Side-chain choices for a minibinder against a bacterial DUF3303 protein

A tryptophan on a target helix, with a methionine one turn along, is the landmark of this site. Charged side chains lie along the same helical stretch, and nearby strands and loops add aromatic and small polar residues. The target is a bacterial DUF3303 domain-containing protein, and the binder is a helical miniprotein of 92 residues.

Target sequence: MGQMYLHRFAYRDGVAKAEIDAAWAEAMRTFAKSGNWGGVERGITHHKTYGTSWGGYVLFEADDPEALARYQAYQLQHYAHAVEITIEPLYDMDSALADAIGSWR

Starting binder sequence: HETPKEIVRLRNFVRGAVEGALDALKREFDKYAAEGGGDAERKAEILEAGIEIYEDHAERFEEVDFSDEDAVFELFVEVQWDFYDIQKRVLQ

The predicted pose of the binder on its target:
Amino acid sequence: MGQMYLHRFAYRDGVAKAEIDAAWAEAMRTFAKSGNWGGVERGITHHKTYGTSWGGYVLFEADDPEALARYQAYQLQHYAHAVEITIEPLYDMDSALADAIGSWR
Amino acid sequence: HETPKEIVRLRNFVRGAVEGALDALKREFDKYAAEGGGDAERKAEILEAGIEIYEDHAERFEEVDFSDEDAVFELFVEVQWDFYDIQKRVLQ
Repeated sequence: MGQMYLHRFAYRDGVAKAEIDAAWAEAMRTFAKSGNWGGVERGITHHKTYGTSWGGYVLFEADDPEALARYQAYQLQHYAHAVEITIEPLYDMDSALADAIGSWR
Repeated sequence: HETPKEIVRLRNFVRGAVEGALDALKREFDKYAAEGGGDAERKAEILEAGIEIYEDHAERFEEVDFSDEDAVFELFVEVQWDFYDIQKRVLQ
């Protein structure tokens, strides 16, 4: 099981709708081929994509730092002109809390 | 051109976008219709119209040829921007 990440993308102000649509077309082709939004053949597990009124979120898992770096570089190279991108590690707080409580006993 | 696996992934993604949005709009509609009163009534009316749009999208989804990339992209773009517009209007 790899490390969970939250990938947030937000449409930039002043970018034409056609440019955002072209980015989605490229992203959809990438997703179809690889099963993830980064086009990474190994080491990325896609979990969920959520849409919002201003962009969206992706939950994904990376097995190692190299897979994560490829995923992130792909986003910056292909989509940074159309979207603001952040990727943050996520920690399962429910599991962490359960472990801490167990150690108190 | 595209493998059966790639077509299935794309279809599942677009299905999720259409059905997920429709389900979300229905739940939000139920919430505001039950709440009642001026602003909630306005939101419910917007959502009711949105549900009709998404029921049409669901019919189009069943008809689209997923080997035709332009048709698939055209459907997805409309699905994406319609949800965005509906949510912006509700959140005003």

All structures and effects here come from computational prediction of the interface, not from measurement.

The landmark residues are the target's Trp24 and Met28. In the starting design, binder helix 3 lays Phe73, Phe76, Val77 and Trp81 along the target helix from Lys17 to Met28. Binder helix 1 sets Leu10 and Phe13 against target Met28, while its Glu6 and Arg9 reach target Ala32 and Lys33. Each round edits the baseline, meaning the best design so far, and is judged against it.

1. E2L and F73V together give a large predicted gain in binding. Binder Glu2, in a loop, has no lasting contact with the target, whereas leucine rests against target Ala32 and Lys33. In helix 3, Phe73 covers target Asp21, Trp24 and Ala25, and valine keeps only Ala25. Binder Glu6 also gains a salt bridge to target Lys33. A new nonpolar contact and relief of crowding are both plausible, and this round cannot separate them. Both edits enter the baseline.

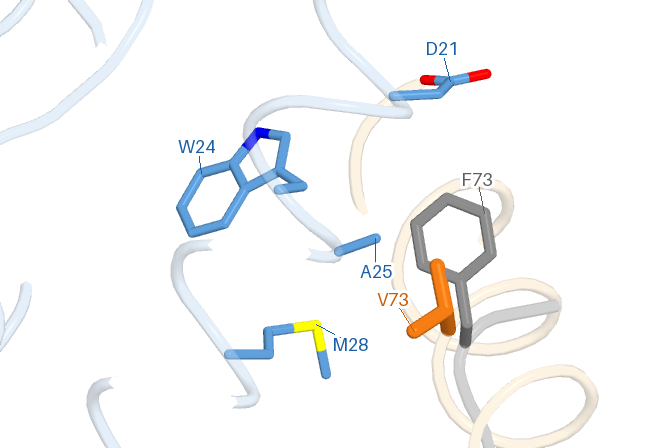
F73V beside target Asp21, Trp24, Ala25 and Met28, with the old side chain in gray, the new one in orange and target residues in blue. These views use one predicted model apiece and draw its polar contacts as dashes; the text follows the consensus of the predictions, so the two can differ.

2. L91R leaves predicted binding essentially unchanged. Leu91, at the end of binder helix 3, makes no consistent target contact, and arginine only grazes target Ser53. The position seems too peripheral here to make much difference, and the edit is not kept.

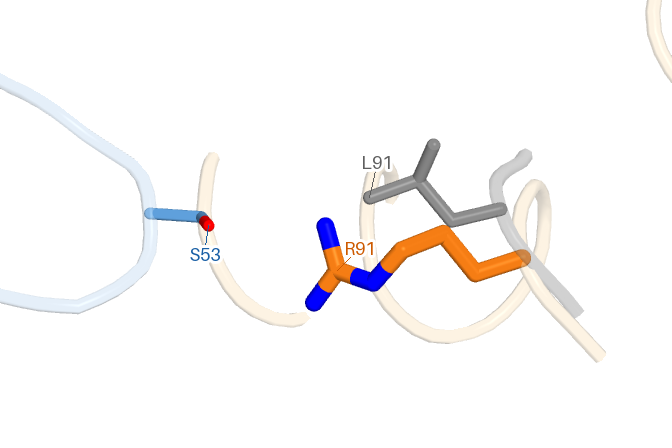
L91R next to target Ser53.

3. With W81Q, the design is predicted to bind far more weakly. Trp81 in binder helix 3 lies against target Tyr11, Lys17 and Ile20 and donates a hydrogen bond to Asp21. Glutamine retains only the Lys17 contact. The indole ring offers a broad nonpolar face and a donor in one rigid group, which a flexible amide probably cannot replace. Trp81 stays.

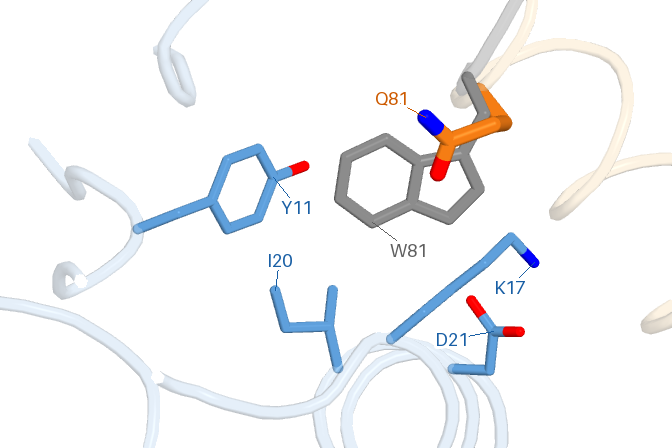
W81Q among target Tyr11, Lys17, Ile20 and Asp21.

4. F13H produces a large predicted loss. Phe13 in binder helix 1 nestles against target Phe31, Trp37 and Thr49; histidine keeps the two aromatics but trades Thr49 for Met28. Binder Gln80 and Trp81 also lose their contacts with target Tyr11. A smaller, more polar ring is likely a poor match for this largely hydrophobic patch, and the baseline stands.

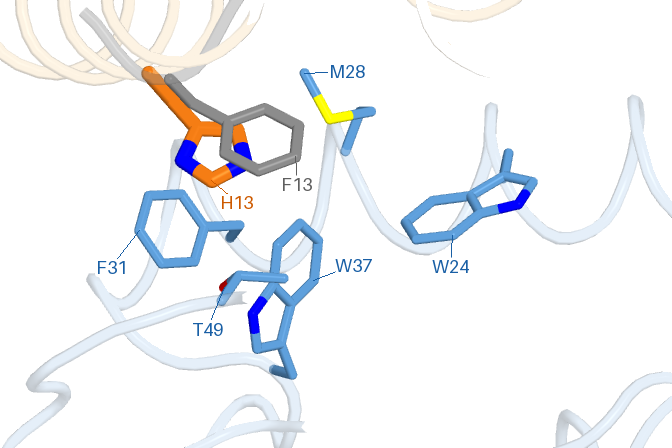
F13H with target Met28, Phe31, Trp37 and Thr49.

5. H1G combined with F13M is predicted to weaken binding. At the binder's N-terminus, histidine and glycine alike only brush target Arg29 and Lys33. Methionine at 13, like histidine before it, contacts target Met28, Phe31 and Trp37 but misses Thr49, and binder Gln80 again loses its hydrogen bond to target Tyr11. The milder loss suggests that nonpolar character helps and that phenylalanine's shape matters too, although H1G clouds the comparison. Neither edit is kept.

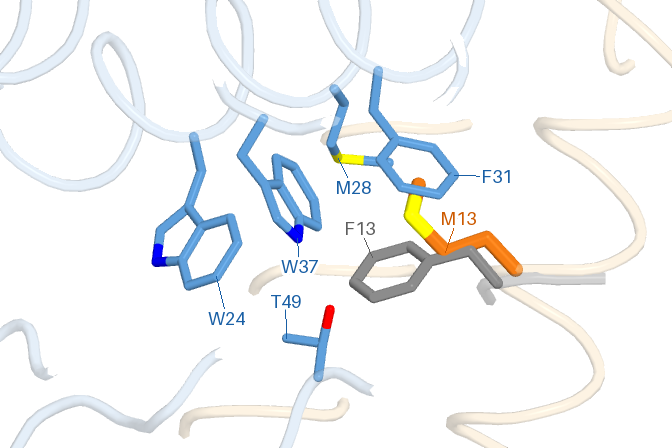
F13M with target Met28, Phe31, Trp37 and Thr49.

6. After E6Q and R9F, predicted binding is sharply reduced. In baseline helix 1, Glu6 pairs with target Lys33, while Arg9 lies along target Phe31, Ala32 and Gly35 and hydrogen-bonds to the Ala32 backbone. The variant cannot be placed reliably on the target, so there are no new contacts to read. Losing either polar interaction could be responsible, and both edits are dropped.

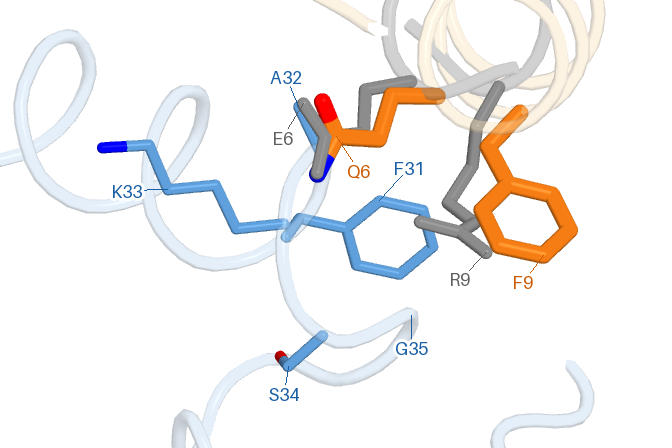
R9F and E6Q beside the target stretch from Phe31 to Gly35.

7. R9H alone is predicted to be very harmful. The modelled complex is again too uncertain to interpret, but this time the effect belongs to binder position 9. Arginine's long chain and guanidinium group suit reaching a backbone carbonyl such as that of target Ala32. Histidine is presumably too short, and phenylalanine has no side-chain donor at all. Arg9 remains.

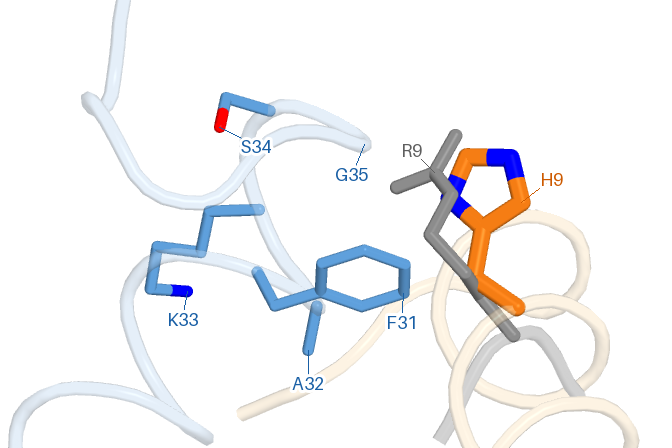
R9H near target Phe31, Ala32, Lys33 and Gly35.

8. F76V is predicted to weaken binding greatly. Phe76 in binder helix 3 spans target Trp24 and Met28, whereas valine reaches only Met28. Further along the helix, Trp81 loses target Tyr11 and Tyr84 loses target Trp54. The ring's contact with the landmark tryptophan may help seat the whole helix, and Phe76 is retained.

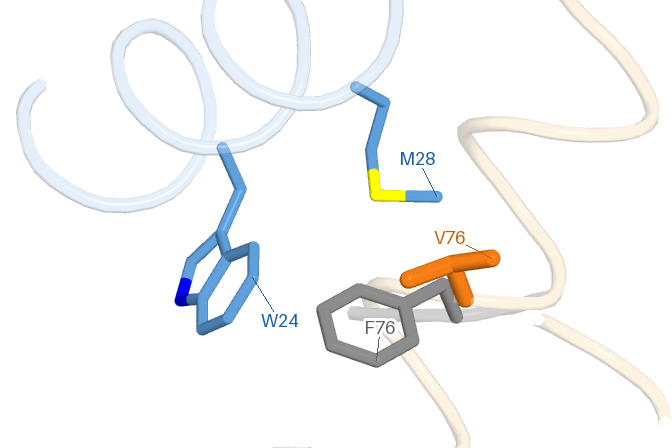
F76V facing target Trp24 and Met28.

9. L2E, which restores the starting residue, brings a predicted loss. Leucine's contacts with target Ala32 and Lys33 vanish, as does the salt bridge from binder Glu6 to that lysine, and glutamate finds no stable partner. This isolates half of round 1 and supports a contribution from Leu2, which stays. Because the loss is smaller than that earlier gain, F73V probably contributes too.

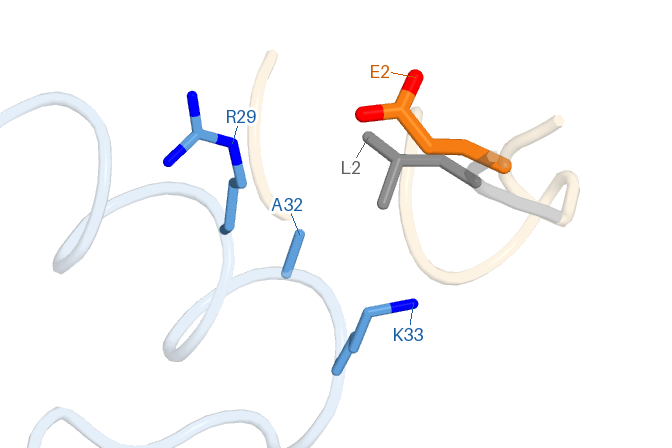
L2E near target Arg29, Ala32 and Lys33.

10. Pairing R9F with V77R gives a design predicted to bind much more weakly. The edits remove the binder arginine that bonds to the target backbone and the helix 3 valine that rests on target Asp21. No dependable binding geometry emerges. Given round 7, losing Arg9 could be enough, so little can be concluded about V77R. The baseline is unchanged.

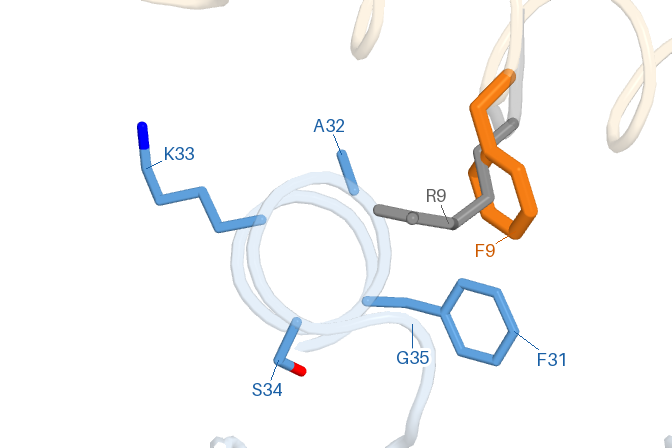
R9F alongside target Phe31, Ala32, Lys33 and Gly35.

11. L10T is predicted to strengthen binding. Leu10 in binder helix 1 leans on target Met28, while threonine only skims Met28 and Ala32. The gains appear on helix 3, where Val73 now meets target Met28 and Arg29, and Asp70 forms a salt bridge with that arginine. A smaller residue at 10 may let this part of helix 3 settle closer, even though binder Leu2 loses target Ala32 and binder Gln80 and Trp81 lose target Tyr11. L10T joins the baseline.

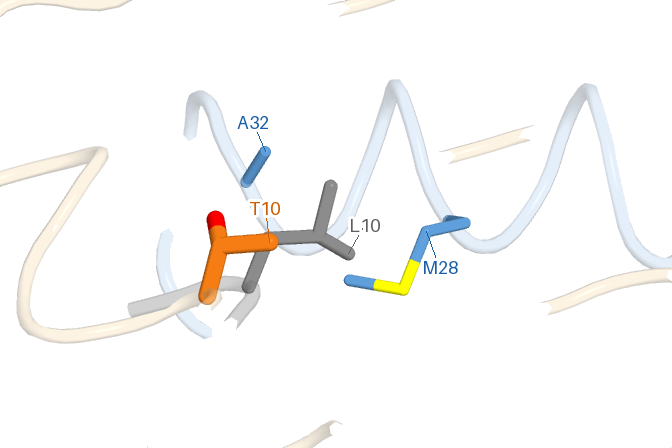
L10T beside target Met28 and Ala32.

12. V77R plus Q80M results in a large predicted loss. Binder Val77 now fits against target Asp21, Trp24 and Ala25. Arginine makes a salt bridge to Asp21, but gives up the other two and brings its positive charge close to target Lys17. At binder position 80, glutamine and methionine both touch target Trp24. Lost packing and repulsion at 77 look like the likelier cause, though Q80M is not cleared. Neither is carried forward.

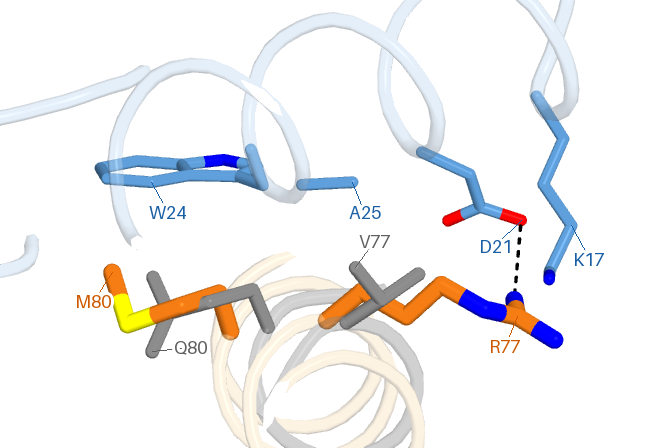
V77R and Q80M with target Lys17, Asp21, Trp24 and Ala25.

13. With V77H on its own, predicted binding is greatly reduced. The binder's placement becomes too doubtful to assign contacts to the histidine. Taken with the arginine variants, this suggests that the space by target Asp21, Trp24 and Ala25 suits a compact nonpolar side chain better than a larger polar one. Val77 stays.

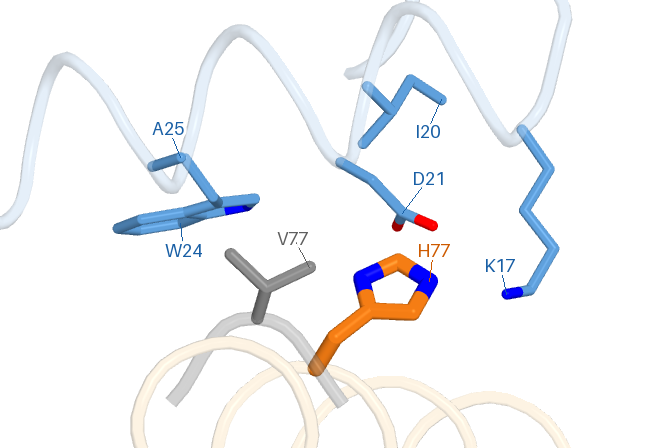
V77H amid target Lys17, Ile20, Asp21, Trp24 and Ala25.

14. L2K and E69D are predicted to be strongly harmful as a pair. Binder Leu2 touches target Lys33, but lysine holds no steady contact, perhaps because the charges repel. In helix 3, Glu69 has a salt bridge to target Arg29, which the shorter aspartate scarcely reaches. The salt bridges made by binder Glu6 and Asp70 also disappear, and new hydrogen bonds elsewhere apparently do not compensate. The blame cannot be divided, and both edits are left out.

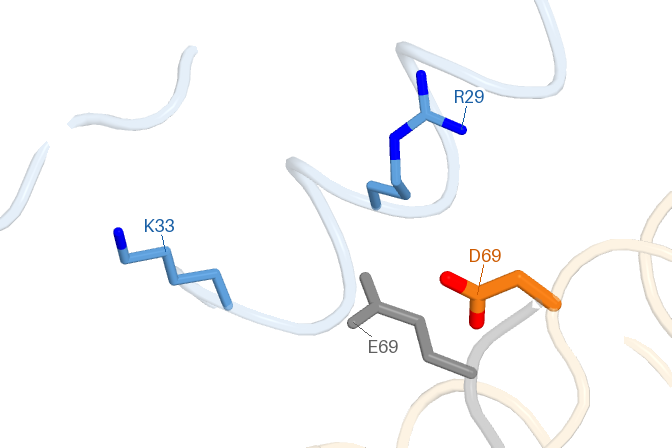
E69D with target Arg29 and Lys33.

15. When E6Q and L91R are combined, predicted binding is improved. Binder Gln6 exchanges glutamate's salt bridge with target Lys33 for a hydrogen bond to that residue's backbone. Binder Arg9 gains one as well, while losing some packing. At the other end, Arg91 lies against target Ser53 and hydrogen-bonds to it, where leucine hardly made contact. These added bonds may explain the gain, but L91R was neutral on an earlier baseline and E6Q is untested alone, so the credit goes to the pair. Both enter the baseline.

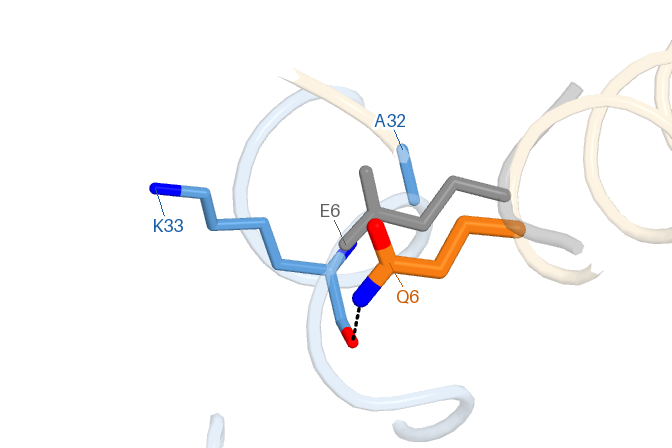
E6Q next to target Ala32 and Lys33.

16. The variant with D70W and R91D is predicted to bind more weakly. Binder Asp70 pairs with target Arg29, whereas tryptophan finds nothing to settle on. Aspartate at binder position 91 loses the hydrogen bond to target Ser53 and only just reaches it. Each edit removes a polar link from one end of helix 3, so either could account for the loss. The baseline holds.

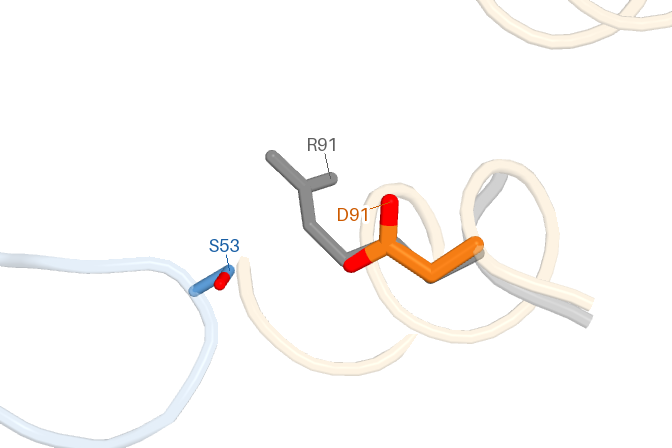
R91D beside target Ser53.

17. F83I together with Y84F gives a predicted loss. In binder helix 3, Phe83 rests on target Thr52, a contact isoleucine does not maintain. Binder Tyr84 touches target Tyr11 and Ile20; phenylalanine keeps Tyr11 but swaps Ile20 for Ser53 and Trp54. Shorter reach at 83 or the altered ring contacts at 84 could be responsible. Neither edit is adopted.

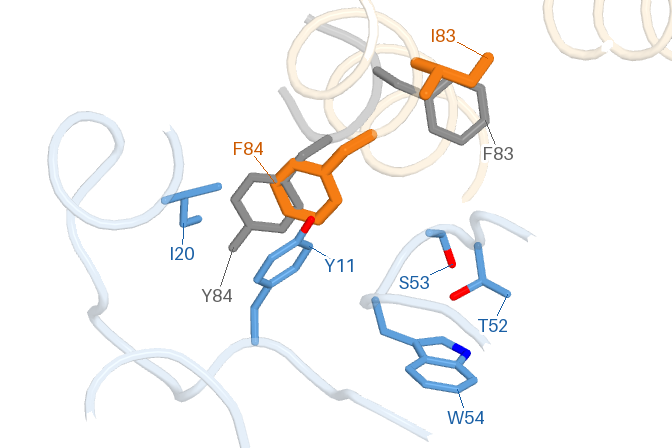
Y84F and F83I with target Tyr11, Ile20, Thr52, Ser53 and Trp54.

The best design overall is the one from round 15, carrying E2L, E6Q, L10T, F73V and L91R. Its interface is modelled with confidence, and it is predicted to bind far more tightly than the start.

Final binder sequence: HLTPKQIVRTRNFVRGAVEGALDALKREFDKYAAEGGGDAERKAEILEAGIEIYEDHAERFEEVDFSDEDAVVELFVEVQWDFYDIQKRVRQ

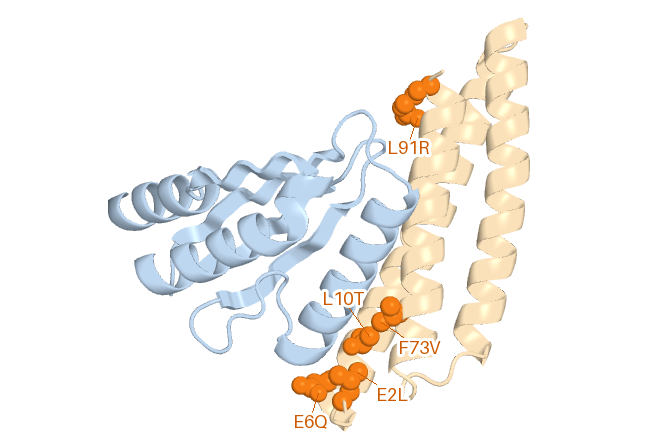
The final complex, with the target in pale blue, the binder in pale orange and side chains that differ from the start as orange spheres.

For this target, the predictions favor a binder with three aromatic anchors: Phe76 against target Trp24 and Met28, Phe13 against target Phe31, Trp37 and Thr49, and Trp81 against target Lys17 and Ile20. They also strongly favor binder Arg9, a long hydrogen-bond donor that reaches the target backbone at Ala32 and Lys33. Between these anchors, compact side chains fare best along the target helix: Val77, Thr10 and probably Val73.

At the edges, the predictions prefer leucine to a charged residue at binder position 2. With less certainty, since the evidence comes from paired edits, they favor binder Glu69 and Asp70 facing target Arg29, Gln6 and Arg91 as hydrogen-bond partners for target Lys33 and Ser53, and keeping binder Phe83 and Tyr84. The binder changes they argue against are shrinking the aromatic anchors or making them polar, replacing Arg9 with a ring, putting a bulky polar residue at 77, and disturbing the acidic pair opposite target Arg29.